# Nanobody mutations against a GIY-YIG domain-containing protein

The target is a GIY-YIG domain-containing protein from Alphaproteobacteria.

Target sequence: MRKPSSPEPAKREWFLYILECAGGRLYTGITLNLETRFEAHISGKGARFTRSYPPERIVFTCSFESRSEAQKAEYAVKRMPAAAKRQMIDEAAEENGLKIWANRKD

Starting nanobody, numbered sequentially along the chain: EVQLLESGGGEVQPGGSLRLSCAASGFTISYRPMSWYRQAPGKQREWVSTIFIGDVTKYAESVKGRFTISRDNAKNTLYLQMSSLRAEDTAVYYCAAARFFLPLDLARKPEAYKYWGQGTLVTVKP

This is the structural model for those sequences.
Amino acid sequence: MRKPSSPEPAKREWFLYILECAGGRLYTGITLNLETRFEAHISGKGARFTRSYPPERIVFTCSFESRSEAQKAEYAVKRMPAAAKRQMIDEAAEENGLKIWANRKD
Amino acid sequence: EVQLLESGGGEVQPGGSLRLSCAASGFTISYRPMSWYRQAPGKQREWVSTIFIGDVTKYAESVKGRFTISRDNAKNTLYLQMSSLRAEDTAVYYCAAARFFLPLDLARKPEAYKYWGQGTLVTVKP
């Protein structure tokens, strides 16, 4: 078991995000900075998947207090049945009254 | 129709343990934030714990280390395992579900929850 690094006294938010890409394909990732990561994907520096299926927009985000928590969520999302993942995305879009979604760009 | 039904409350001596259950119907709990709240007589409803997608869990400081939130996706049921119970844990405990995923700071706000159970009473004897 690897020794943990020092505890974090104040948390940086880690984001889980889902991109809608060409052909309706979905890409799930995590990052500390949504804008920088999205720009990397658009410019072809993000991932082999998003070079093959160019990203069109961010369709889901949520935040976590640590990389480890974001990684657990990422693993769970990648294993979700496609229908459940699409429903989660649609519900997030329908409940647009929470302002955290309204500030994202694209 | 969406329904949340709590059970497992009762009387217990200080230091004792109880396990609360919240059976959900009309929706699937496996990927949405689910919370426990409690309300003591004469006090405001207070957040106890939330479980998020990926089974990421968070707890109020007053219960951390003593309570464990979990869920059984096959039974569509949320649990709260309570141990080392104290008199100040006496309250009606409520299960709550958000309509959609919430960030942590919103998950502590009762206004973010659409569905609530009827509550189950936990009494820790003096």

All structures and binding effects described here are computed, not measured.

## Trial 1: G54A and R99K

With G54A and R99K, the nanobody is predicted to bind worse than the starting design, which remains the baseline. G54 in CDR2 grazes the target's helical K72, A73 and A76, while R99 in CDR3 forms a salt bridge with target E95. An added methyl might crowd the helix, but the variant cannot be placed reliably enough to tell.

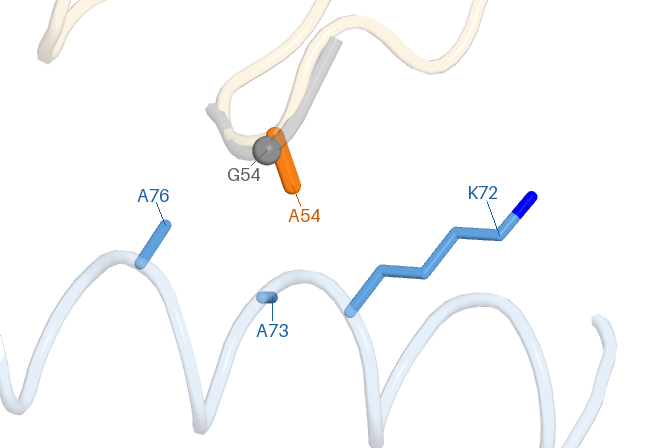
G54A, with the old residue in gray, the new in orange and target K72, A73 and A76 in blue. Dashes in these pictures mark polar contacts in a single prediction; the discussion ignores those that don't recur across predictions.

## Trial 2: Y31D and R99L

Predicted affinity falls with Y31D and R99L. In the baseline, Y31 in CDR1 rests against target M80 and A84, a nonpolar patch unlikely to welcome a carboxylate. Leucine also cannot reproduce R99's salt bridge to target E95. Either could matter, and no dependable pose emerges.

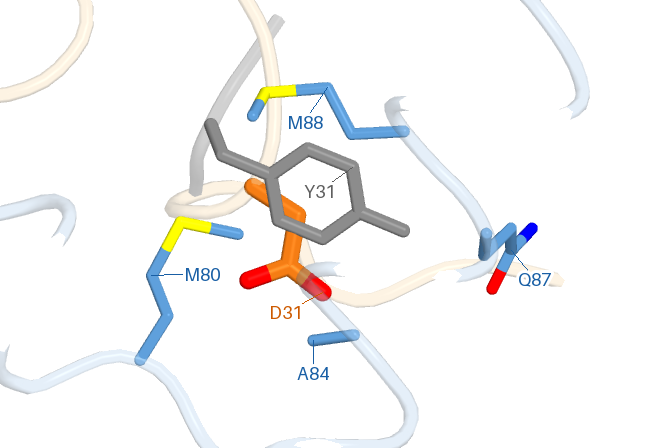
Y31D beside target M80, A84, Q87 and M88.

## Trial 3: F100P, L102V and A107I

The CDR3 variant F100P, L102V and A107I is expected to be a weaker binder. Of the original residues, only F100 makes steady contact, against target E91. Proline removes that aromatic ring and restricts the backbone, but the variant's placement is too uncertain to establish a cause.

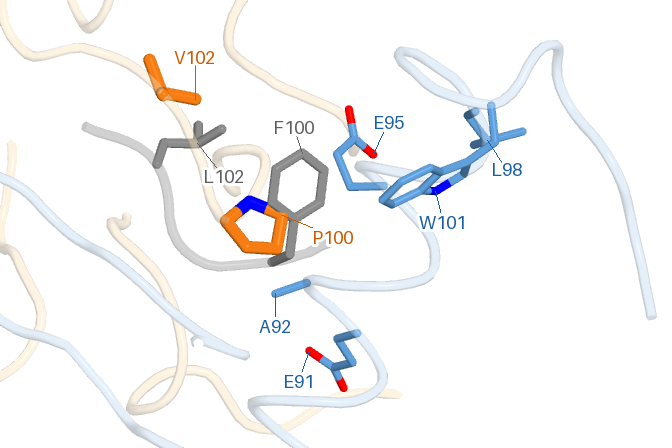
F100P and L102V near target E91, A92 and E95.

## Trial 4: Y31F and R99D

Y31F with R99D leaves predicted affinity about the same, so the baseline stands. Lacking the hydroxyl, F31 keeps target M80 and trades A84 for Q87, M88 and E91. D99 puts a negative charge near target E95 but hydrogen-bonds to N96. Binder R32 loses its salt bridge to target E91, while binder T28 gains hydrogen bonds to Q87 and E91, so gains and losses may cancel.

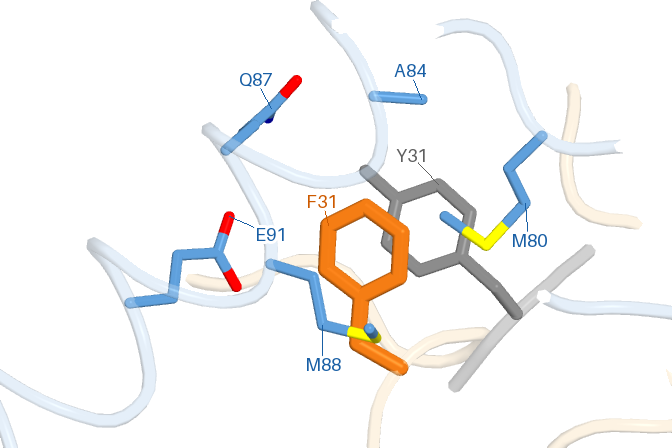
Y31F among target M80, A84, Q87, M88 and E91.

## Trial 5: Y31F and V56I

Combining Y31F with V56I gives a design predicted to bind far better, and it becomes the baseline. The pose shifts, bringing F31 against target A76, R79, M80 and P81. In CDR2, I56 keeps valine's contact with target E69 and also reaches F64, while binder I53 settles against target A76 and M80. Broader nonpolar packing plausibly outweighs the loss of R32's salt bridge, though neither mutation can be credited alone.

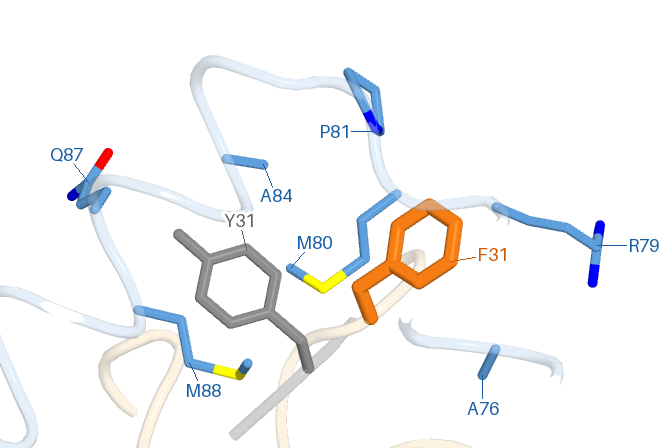
Y31F with target A76, R79, M80, P81 and A84.

## Trial 6: F31Y, F100Q and F101G

Predicted affinity rises with F31Y, F100Q and F101G, and all three carry forward. The pose moves again, returning Y31 to target M80 and A84. Where F100 lay against target A84, Q87 and M88, Q100 lies along M88, E91 and A92, hydrogen-bonding to E91 and, through a backbone contact, to E95. G101 gives up the ring's packing against target F60, E91, A92 and E95.

Binder R32 now bridges to both E91 and E95. A less bulky, more polar CDR3 may suit this acidic target helix.

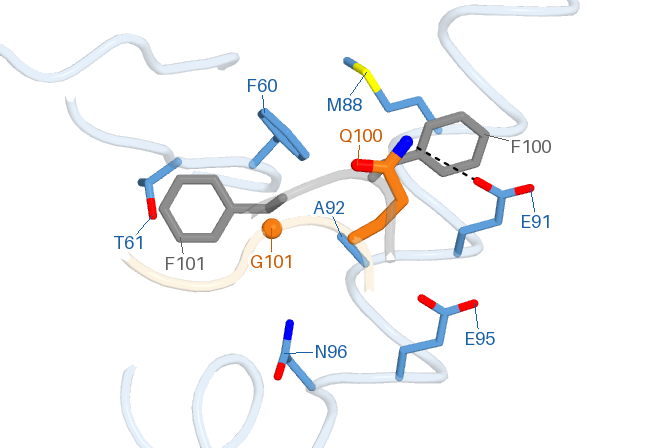
F100Q and F101G near target F60, M88, E91 and E95, with the old binder laid onto the new pose.

## Trial 7: G54L and P103D

With G54L and P103D, the design is predicted to bind far worse and has no reliable pose. G54 skims target K72, A73 and A76, so leucine may not fit, as suspected for alanine. P103 only brushes target S63, but its rigidity could help shape CDR3.

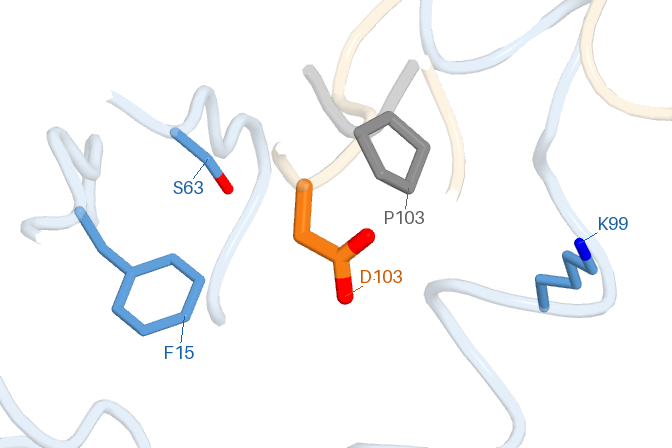
P103D beside target F15, S63 and K99.

## Trial 8: Y31I, R32Y and I56H

Y31I, R32Y and I56H together are expected to make a much weaker binder. They alter three baseline contacts: Y31 with target M80 and A84, R32 with E91 and E95, and I56 with F64, E69 and K72. Tyrosine cannot supply arginine's charge, but the variant finds no convincing placement in which to assess the rest.

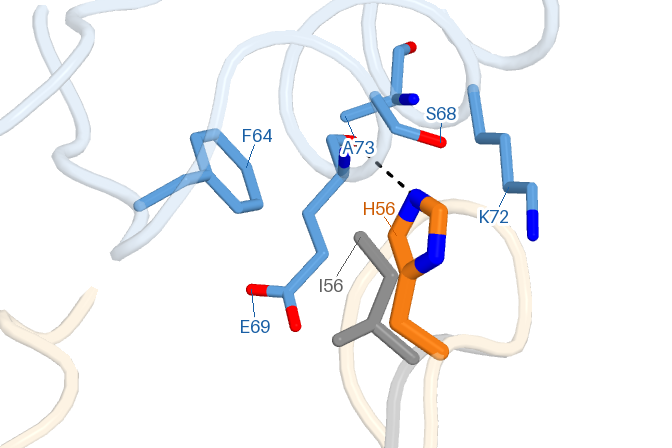
I56H among target F64, E69, K72 and A73.

## Trial 9: Y31I and R32Y

With just Y31I and R32Y, predicted affinity again falls sharply, and the pose is unresolved. The CDR1 pair is therefore enough without I56H. Losing the ring beside target M80, the salt bridges to target E91 and E95, or both could explain it.

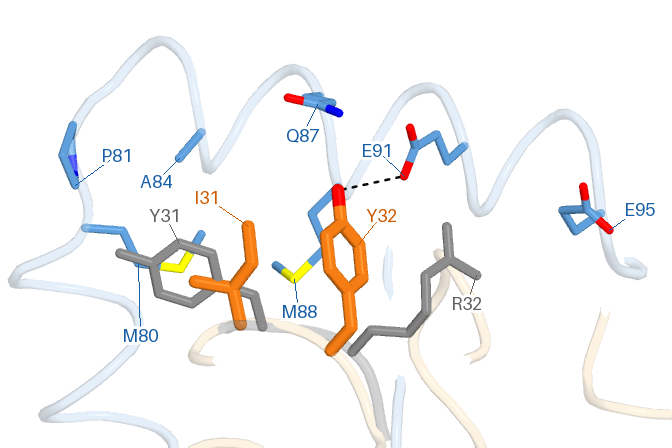
Y31I and R32Y near target M80, A84, E91 and E95.

## Trial 10: Y31F, L104I and D105S

The design carrying Y31F, L104I and D105S is predicted to bind better and becomes the baseline. F31 retains target M80 and A84. In CDR3, I104 keeps leucine's contacts with target F64 and E65 and adds E13 and S63, including a backbone-to-backbone hydrogen bond with the S63 strand. S105 removes a negative charge near target E13. Strand pairing and reduced repulsion may both contribute.

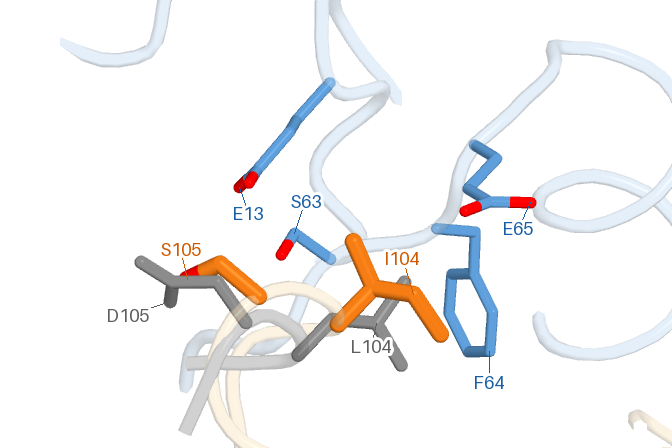
L104I and D105S beside target E13, S63, F64 and E65.

## Trial 11: P33S, Q100I and K114R

P33S, Q100I and K114R lower predicted affinity. I100 reaches target F60 but loses glutamine's contact with M88 and hydrogen bond to E91. At the end of CDR3, R114 keeps the positive charge yet loses lysine's salt bridge to target E95. Those polar losses are plausible causes. Binder position 33 makes no consistent contact either way, although it could affect CDR1's shape.

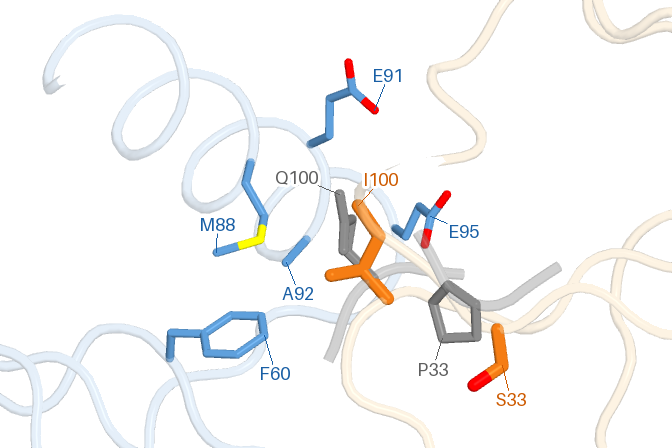
Q100I and P33S with target F60, M88, E91, A92 and E95.

## Trial 12: I53E, I56L and R99H

A much weaker binder is expected from I53E, I56L and R99H, with no trustworthy pose. Binder I53 borders a nonpolar target surface including A73, A76, V77 and M80, where burying glutamate would probably be costly. Leucine changes the shape facing target F64, E69 and K72, and histidine replaces an arginine only lightly contacting target E95 and N96.

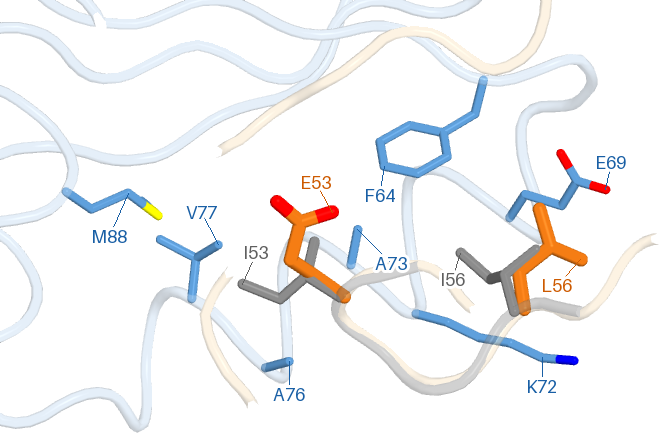
I53E and I56L near target F64, E69, A76 and V77, with the variant laid onto the earlier design's pose.

## Trial 13: K58H and A107I

K58H and A107I raise predicted affinity, and both join the baseline. In CDR2, lysine's salt bridges to target E65 and E69 give way to histidine packing against E65 and hydrogen-bonding to E69. Binder I53 gains contact with target A76, and the backbone pairing with target S63 moves from I104 to L102. Fit may matter more than charge here, though I107, which like alanine makes no lasting contact, could act indirectly.

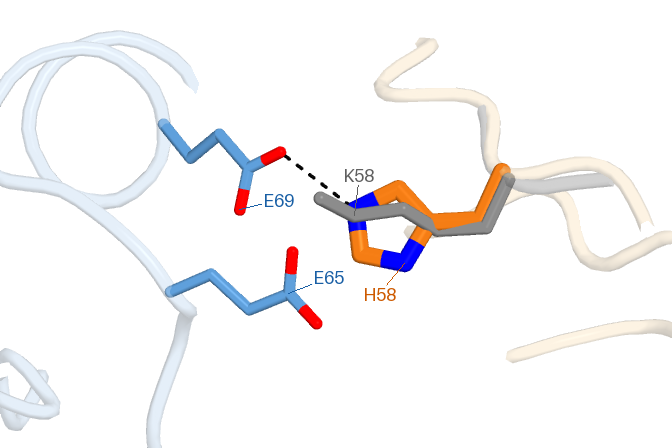
K58H beside target E65 and E69.

## Trial 14: F31I, H58Y and Q100L

With F31I, H58Y and Q100L, the nanobody is predicted to bind far worse. I31 leaves target M80 and A84 for Q87 and M88. Y58 keeps the hydrogen bond to target E69 but loses E65, and L100 preserves glutamine's packing without its hydrogen bond to target E91. Binder L102 also loses its pairing with target S63, so several losses may add up.

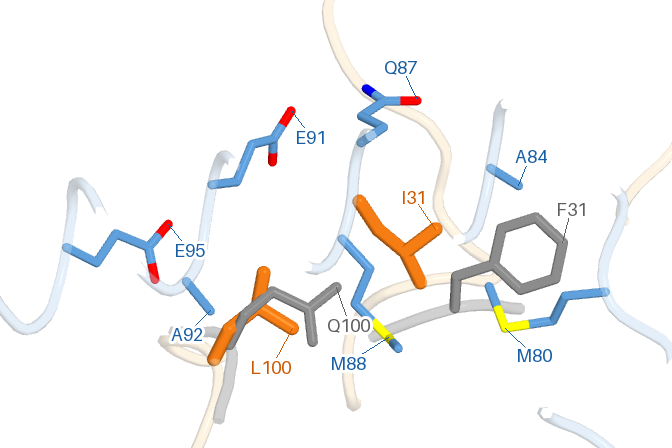
Q100L and F31I with target M80, A84, M88 and E91.

## Trial 15: R32Y and R99Y

Predicted affinity falls steeply with R32Y and R99Y. Y32 offers a hydrogen bond to target E91 in place of salt bridges to E91 and E95, while Y99 loses arginine's marginal contacts. The pose shifts, drawing binder F31 off target A84 and binder I53 off A76. Removing positive charge beside the acidic helix is a likely cause.

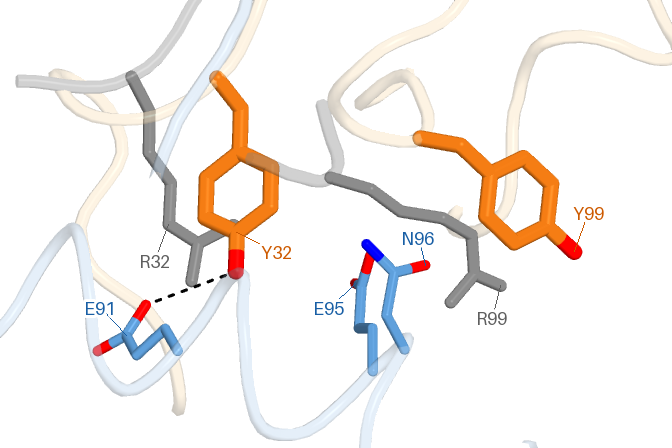
R32Y and R99Y near target E91, E95 and N96.

## Trial 16: H58P and L102K

The H58P and L102K variant is expected to be a far weaker binder. Proline abandons histidine's contacts with target E65 and E69, and K102 only grazes target C62 and N96. Backbone pairing with target S63 reverts from binder position 102 to I104. Binder I53 and I56 lose target A76 and K72, respectively, suggesting that CDR2 sits less snugly.

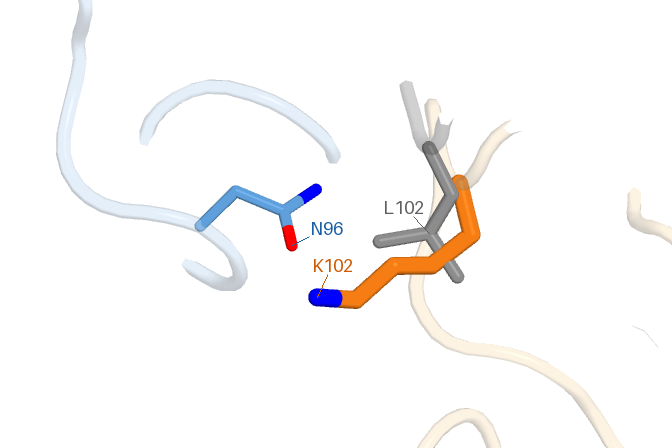
L102K beside target N96.

## Trial 17: I53L, Q100P and P103L

I53L, Q100P and P103L yield a design predicted to bind worse. In a shifted pose, L53 keeps target V77 but exchanges A73, A76 and M80 for F60 and M88, while L103 gains target F15 and C62. P100 loses glutamine's hydrogen bonds, R32 its bridge to target E95, and L102 its pairing with target S63. The new nonpolar contacts apparently do not compensate.

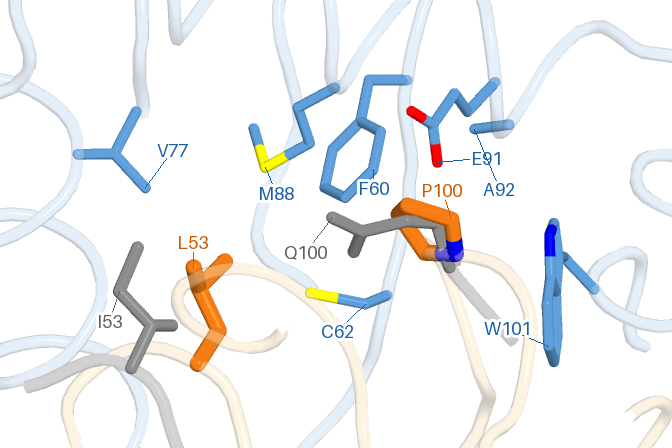
Q100P and I53L among target F60, V77, M88 and E91.

## What the predictions favor

The best design comes from trial 13 and is predicted to bind far better than the start, with a confidently modelled interface. It carries Y31F, V56I, K58H, F100Q, F101G, L104I, D105S and A107I.

Final nanobody: EVQLLESGGGEVQPGGSLRLSCAASGFTISFRPMSWYRQAPGKQREWVSTIFIGDITHYAESVKGRFTISRDNAKNTLYLQMSSLRAEDTAVYYCAAARQGLPISLIRKPEAYKYWGQGTLVTVKP

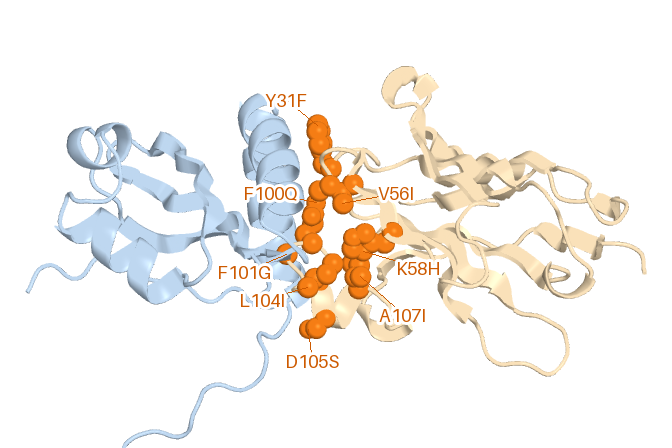
The final complex, with the target pale blue, the binder pale orange and side chains that differ from the start as orange spheres.

Because the mutations come in groups, individual preferences are inferences. The predictions favor nonpolar packing by an aromatic at binder position 31 against target M80 and A84, by I53 against A73, A76, V77 and M80, and by F52 and I56 against F64.

Around the target's acidic E91 and E95, they favor positive charge from binder R32 and K114 and hydrogen bonding from Q100, with a small residue at 101. Binder H58 suits target E65 and E69, while L102 and I104 engage target S63 through backbone hydrogen bonds, with neutral S105 near target E13.

The predictions argue against enlarging binder G54, placing acids at 31 or 53, and replacing the ring at 31 with isoleucine. They also disfavor tyrosine at 32, proline or tyrosine at 58, and trading Q100's hydrogen bonding for a purely nonpolar side chain.